# Substitutions in a nanobody against a plant serine/threonine kinase

The target is a non-specific serine/threonine protein kinase from Mesangiospermae.

Target sequence, possibly a single domain: MEPRVGNKFRLGRKIGSGSFGEIYLGTNIQTNEEVAIKLENVKTKHPQLYYESKLYKILQGGTGIPNVKWFGVEGDYNVLVMDLLGPSLEDLFNFCSRKLSLKTVLMLADQMINRVEFVHSKSFLHRDIKPDNFLMGLGRRANQVYIIDFGLAKKYLDTSTHQHIPYRLVVKNNLLHVLIELNS

Starting nanobody, numbered sequentially along the chain: EVQLVESGGGLVQPGGSLRLSCAASGVTLGNAPAGWFRQAPGKGREFVATHFFILGLPRTNYADSVKGRFTISRDNAGNSVYLQMNSLRAEDTAVYYCLFRDFLGGRGGRGLDYWGQGTQVTVSS

Computed backbone of the complex, before any changes:
Amino acid sequence: MEPRVGNKFRLGRKIGSGSFGEIYLGTNIQTNEEVAIKLENVKTKHPQLYYESKLYKILQGGTGIPNVKWFGVEGDYNVLVMDLLGPSLEDLFNFCSRKLSLKTVLMLADQMINRVEFVHSKSFLHRDIKPDNFLMGLGRRANQVYIIDFGLAKKYLDTSTHQHIPYRLVVKNNLLHVLIELNS
Amino acid sequence: EVQLVESGGGLVQPGGSLRLSCAASGVTLGNAPAGWFRQAPGKGREFVATHFFILGLPRTNYADSVKGRFTISRDNAGNSVYLQMNSLRAEDTAVYYCLFRDFLGGRGGRGLDYWGQGTQVTVSS
């Protein structure tokens, strides 16, 4: 008997892991659509998955925002089913020895800035901006960068005056320096 | 189950050429980052060449020792990656391994590396 989650998804092979839990390839049993399935133990000290699922819903429709397909509890696990995405920028930088052309770096930075600006426009700070949390799309969306991992995101205290916060986008390979000046 | 099978190794004289193939089965890896590594006797495994995509555009990297002599390529329809090795030298003698790194996921978890069993390349007169 193959394991199922949410009555619609067959749990497949593991495709990743982190301190939060594990990520599996999944398949919609009716449509054969491939998905990502994140599992978080319900007893974890600092649960993040439910909050993350709610934030994806708030951000839904934004460019480079993965769609949530389902969220629920199955046995001892919180389960988030979402769009299947490609490699993270950190994994690609590691794979390519961290050297990229300036043109490629600037193209990536442009998309990353746009993703962060969208999140800020919804009155949230991601709070964990790093190459690990930006993934390439798959298939027809392979030219798009996606932002993920909202488990640490925080709502602004004063949403009526939306504060623009200047930031620098820093990538560990030192090829990507982005100076974002707002109100300058 | 994902399996990678290398082929195309053998004995060749210096200055000769070989073409290595690596076929993936049990999964469609598509645009997953792929590469070739090699291990000479008594040495660690070393990078040779990689093929990957950024923003949908193909990219390749080569070790300095093989640049201009080796070419990595991919047949995504066959789930295969290739290494064309020209102007071979004695120091190219090694077991060559292919790698696919499966980075698929909806969260920033670490990808999984799949390695082949290796194919021997021997460059000797």

All structures and outcomes here are model predictions, and experiments might show something different.

## L55P

Binder L55, in CDR2, rests against target M107, L108, M136 and N143. With proline there, the design ranks far lower than its parent, the starting nanobody. No reliable pose emerges. Proline probably both removes hydrophobic contact and restricts the loop backbone, so leucine stays.

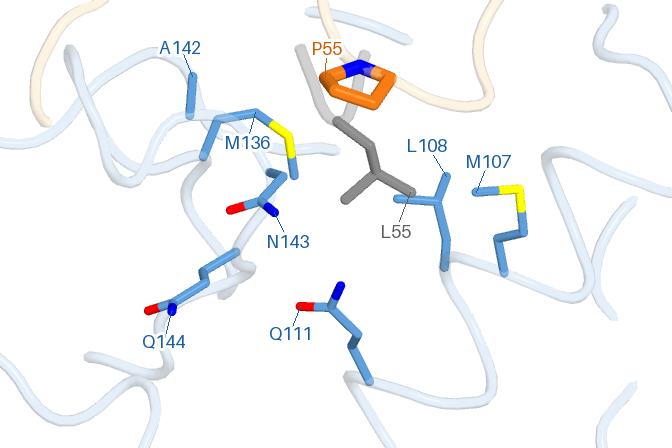
L55P laid onto the parent's pose, with the old side chain gray, the new one orange and target residues, including M107, L108 and M136, blue. These views use one predicted model apiece and draw its polar contacts as dashes; the discussion ignores those that don't recur across predictions.

## G105S

In CDR3, binder G105 makes a backbone hydrogen bond to the backbone of target L85. Serine leaves predicted affinity about the same and is not kept. It hydrogen bonds to the backbone of target D83 and L85 and touches L84. Losses nearby, including binder L104 against target L138, may cancel those gains.

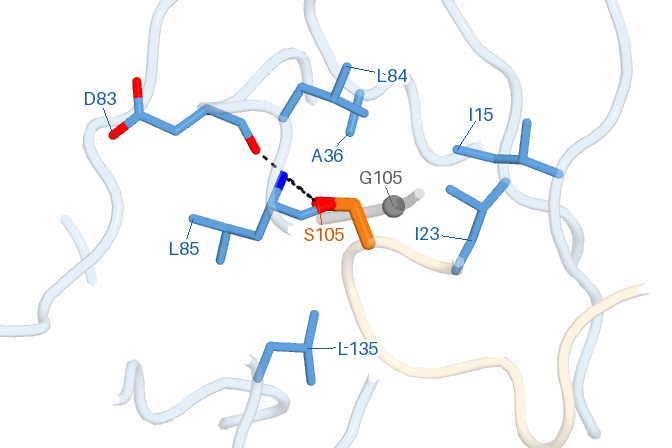
G105S beside target D83, L84 and L85.

## A34Y

Binder A34, in CDR1, only grazes target F95. The tyrosine design ranks about level with the parent, which stays in place. Despite its size, the new ring also just brushes F95, suggesting that this position adds little to the interface.

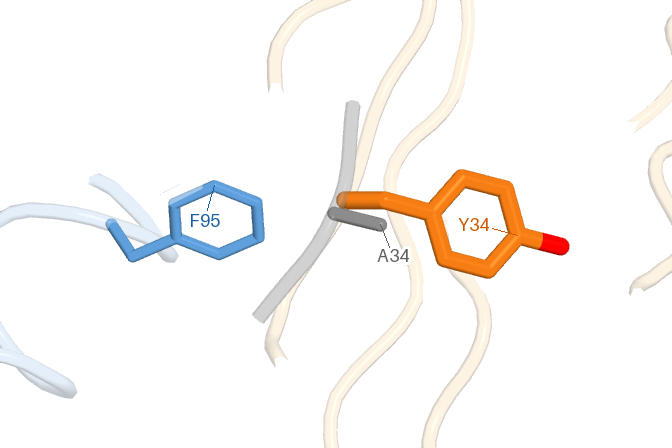
A34Y beside target F95.

## I54Y

Binder I54, in CDR2, sits against target L100, T104 and L108. Tyrosine is predicted to bind far worse, and the substitution is dropped. The complex cannot be modelled with confidence, but a plausible reason is that this largely nonpolar patch has no room for a long ring with a polar tip.

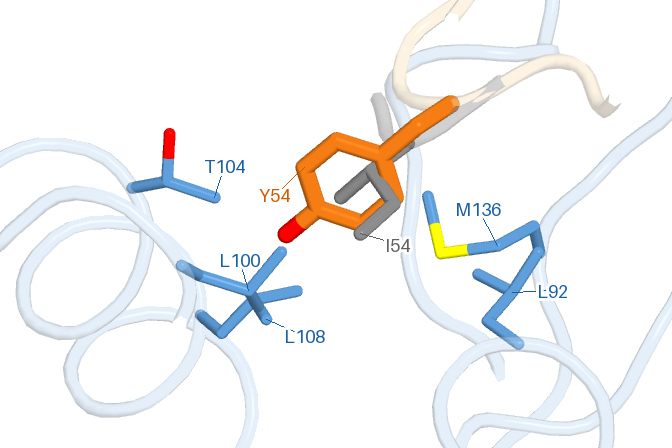
I54Y with target L100, T104 and L108.

## G106R

Binder G106, in CDR3, has only faint contact with target I23 and I148. Arginine ranks higher, and this design becomes the parent.

R106 hydrogen bonds to the backbone of target G86. Elsewhere, binder F103 gains contact with target G86 and binder R110 with target N94, while binder L104 leaves target L138. Arginine is a good donor to backbone carbonyls, so the benefit may come from that bond together with a resettling of the loop.

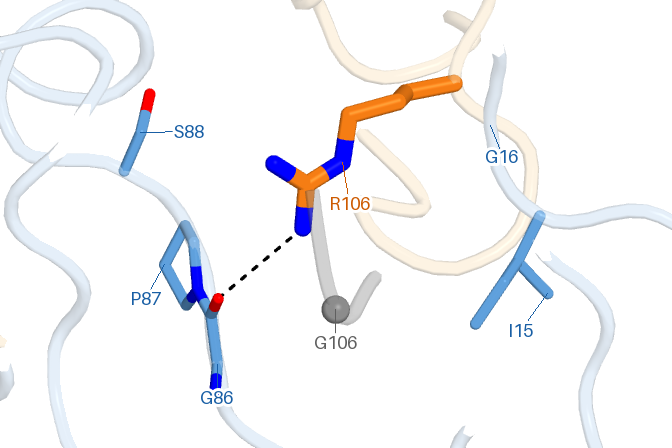
G106R near target I15, G86 and P87, with the old binder laid onto the new pose.

## F103Y

In the new parent, CDR3 residue F103 lies against target G86, P87 and L138. Adding a hydroxyl to make tyrosine is expected to hurt, so phenylalanine stays. Of those partners, Y103 keeps only L138. The ring probably has to move to accommodate the hydroxyl, giving up its fit against the other residues.

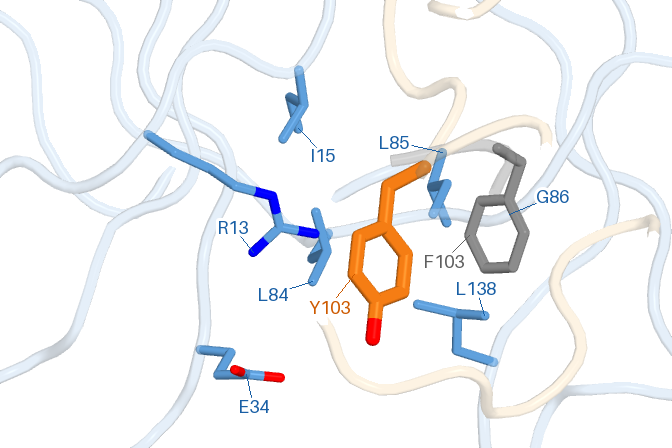
F103Y with target L85, G86 and L138.

## L112P

Binder L112, late in CDR3, has no consistent target contact in this parent. Predicted affinity is far lower with proline, which is discarded. P112 skims target K14, while binder R101 loses its salt bridge to target D91 and its hydrogen bond to N94. The damage is likely indirect, with proline reshaping the loop that positions R101.

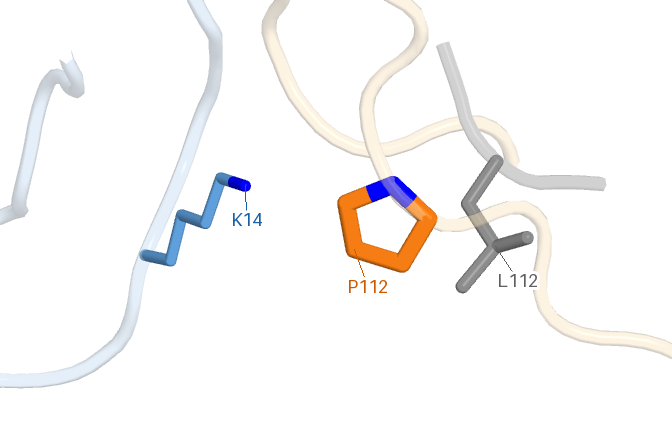
L112P beside target K14.

## R110S

Binder R110, in CDR3, leans on target N94 and hydrogen bonds to it. The serine design is inferior by the score and is not carried forward. S110 hardly reaches target D91, and hydrogen bonds from binder R101 to target N94 and from binder G111 to target D91 disappear. Serine seems too short to support this polar network.

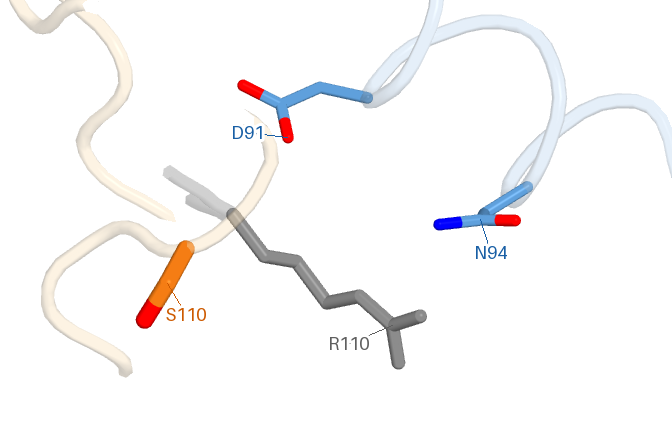
R110S with target D91 and N94.

## L104V

Binder L104, in CDR3, touches target I15, and its backbone hydrogen bonds to target R13. Valine ranks lower, leaving the parent unchanged. It keeps I15 and adds target L84, but the R13 bond goes, as do contacts from binder R101 and R110 to target N94. Branching so close to the backbone may nudge CDR3 out of position.

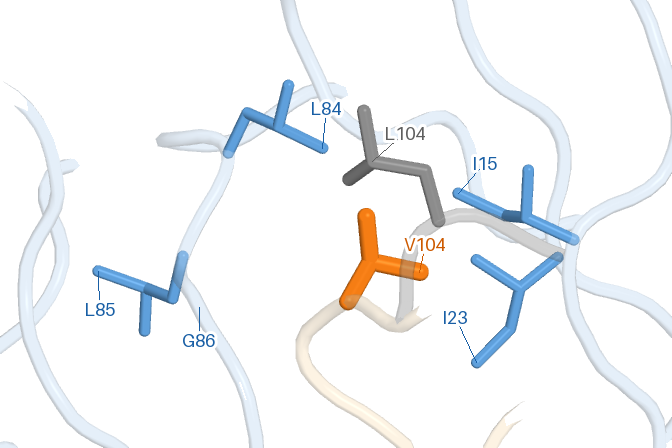
L104V near target I15 and L84, with the old binder laid onto the new pose.

## G105Q

With R106 in place, binder G105 only brushes target R13 and I15. The glutamine design is predicted to bind far worse and is set aside.

Q105 reaches target I23, A36, L84 and L85 and hydrogen bonds to the backbone of D83 and L85. Meanwhile, binder L104 loses target I15, and binder R101 loses its bond to target N94. Filling this pocket may pull the loop away from more useful interactions.

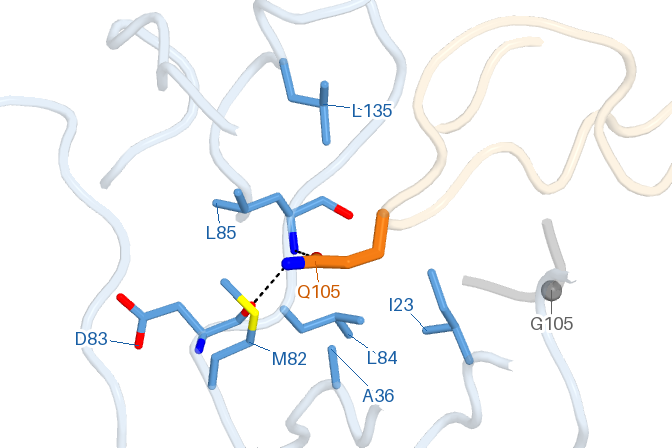
G105Q among target I23, A36, D83 and L85, with the old binder laid onto the new pose.

## P33V

Binder P33, in CDR1, sits against target F95. Valine ranks far below the parent, so proline stays. V33 still touches F95, but binder F52 loses target L100, and binder R101 and R110 lose contacts with target N94. The local contact does not explain the drop, though proline's rigid shape may help align the surrounding loops.

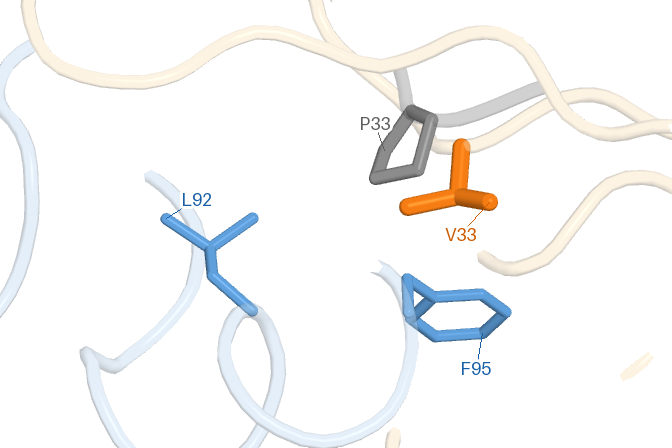
P33V with target L92 and F95.

## G105N

This substitution puts asparagine at binder G105, which lies at the edge of target R13 and I15. Predicted affinity is higher, and the parent now carries G105N/G106R.

N105 makes the same faint contacts as glycine. Binder R110 gains contact with target D91, while binder D102 loses its salt bridge to target R13. These changes do not clearly explain the gain. Asparagine may suit the loop's shape without being drawn toward target D83 and L85 as glutamine and serine are, although serine was tested without R106.

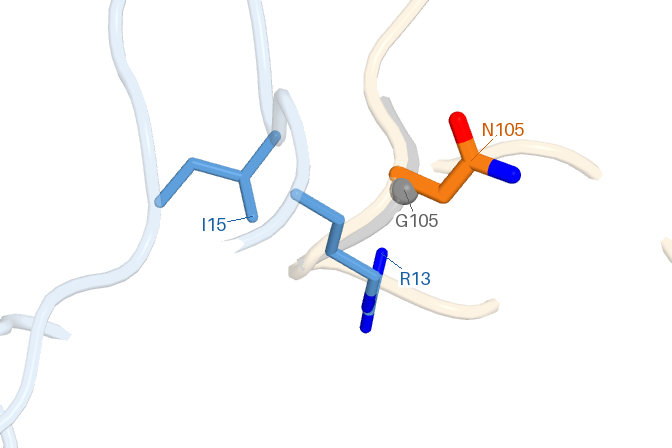
G105N beside target R13 and I15.

## R110E

Binder R110 now rests against both D91 and N94 of the target. Reversing its charge with glutamate is expected to hurt badly, and arginine is retained. E110 leaves both partners and only grazes target S17, probably repelled by D91. Together with the serine result, this suggests a need for a long, positive side chain.

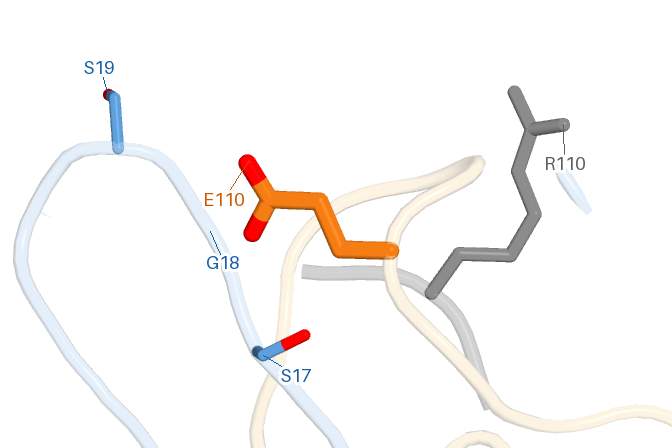
R110E near target S17, G18 and S19, with the old binder laid onto the new pose.

## T50W

Binder T50, in CDR2, is another neighbour of target F95. Tryptophan is far inferior by the score and is not kept. W50 still meets F95, but the nanobody shifts: binder F52 loses target L100, binder I54 loses target T104, and framework residue N61 changes hydrogen-bond partners. The bulky ring likely wedges CDR2 out of its seat.

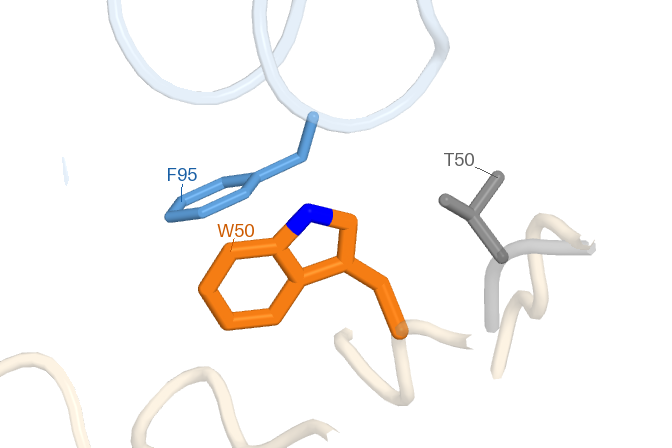
T50W beside target F95.

## R106G

Binder R106 hydrogen bonds to the backbone of target I15 and G86, and restoring glycine leaves G105N as the only change from the start. This design ranks far lower than the parent, so arginine stays.

G106 bonds to target G86 through its backbone, but the pose moves and binder R101 loses its salt bridge and hydrogen bond to target D91. This supports the idea that R106 helps position the whole CDR3 loop, a role N105 does not appear to fill alone.

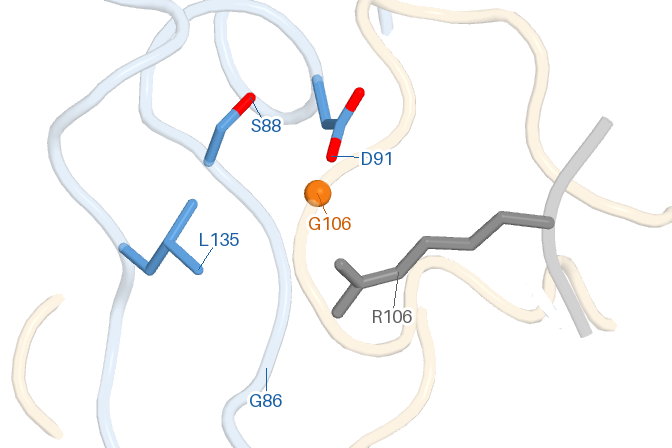
R106G near target G86, S88 and D91, with the old binder laid onto the new pose.

## F103V

The ring of binder F103 spans target G86, P87 and L138. With valine, predicted affinity is far lower, and the parent stands. V103 touches target P87 and D91 in a shifted pose, and binder R101 loses hydrogen bonds to target D91 and N94. Valine is probably too small to cover the patch, and since tyrosine also ranks lower, a plain aromatic ring seems the best fit of those tried.

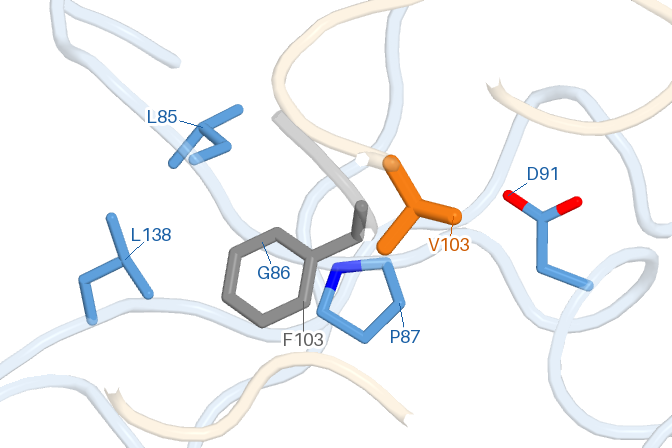
F103V with target G86, P87, D91 and L138.

## The final design and what the target favors

The best design is G105N/G106R. It ranks far higher than the starting nanobody, and its interface is predicted with confidence.

Final sequence: EVQLVESGGGLVQPGGSLRLSCAASGVTLGNAPAGWFRQAPGKGREFVATHFFILGLPRTNYADSVKGRFTISRDNAGNSVYLQMNSLRAEDTAVYYCLFRDFLNRRGGRGLDYWGQGTQVTVSS

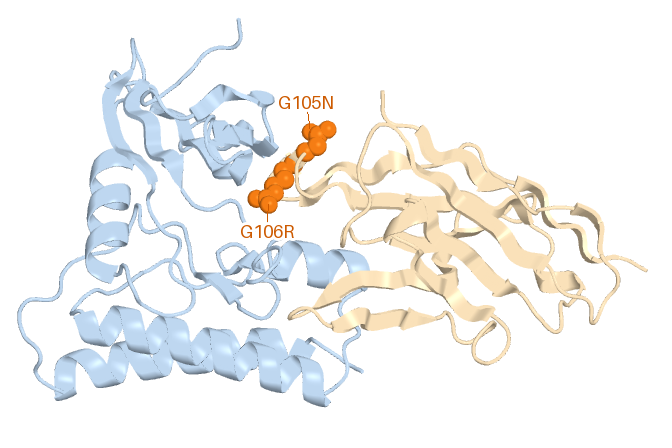
The whole final complex, with the target pale blue, the binder pale orange and the G105N/G106R side chains as orange spheres.

The predictions favor a close hydrophobic fit around target F95, supplied by binder P33, T50, F52 and L99. Beside it, aliphatic side chains at binder I54 and L55 cover the surface formed by target L100, M107, L108 and M136. Keep proline at binder position 33, and avoid large aromatics at 50 and 54 and proline at 55.

In CDR3, they favor phenylalanine at 103 against target G86, P87 and L138, leucine at 104 against target I15, and asparagine at 105. Arginine suits position 106, where it bonds to the target backbone, and binder R101 and R110 provide long, positive side chains for target D91 and N94. Avoid a short or acidic residue at binder position 110, glutamine at 105 and proline at 112. Many lower-ranking designs disturb the network around target D91 and N94, so the predictions favor preserving it over adding contacts elsewhere.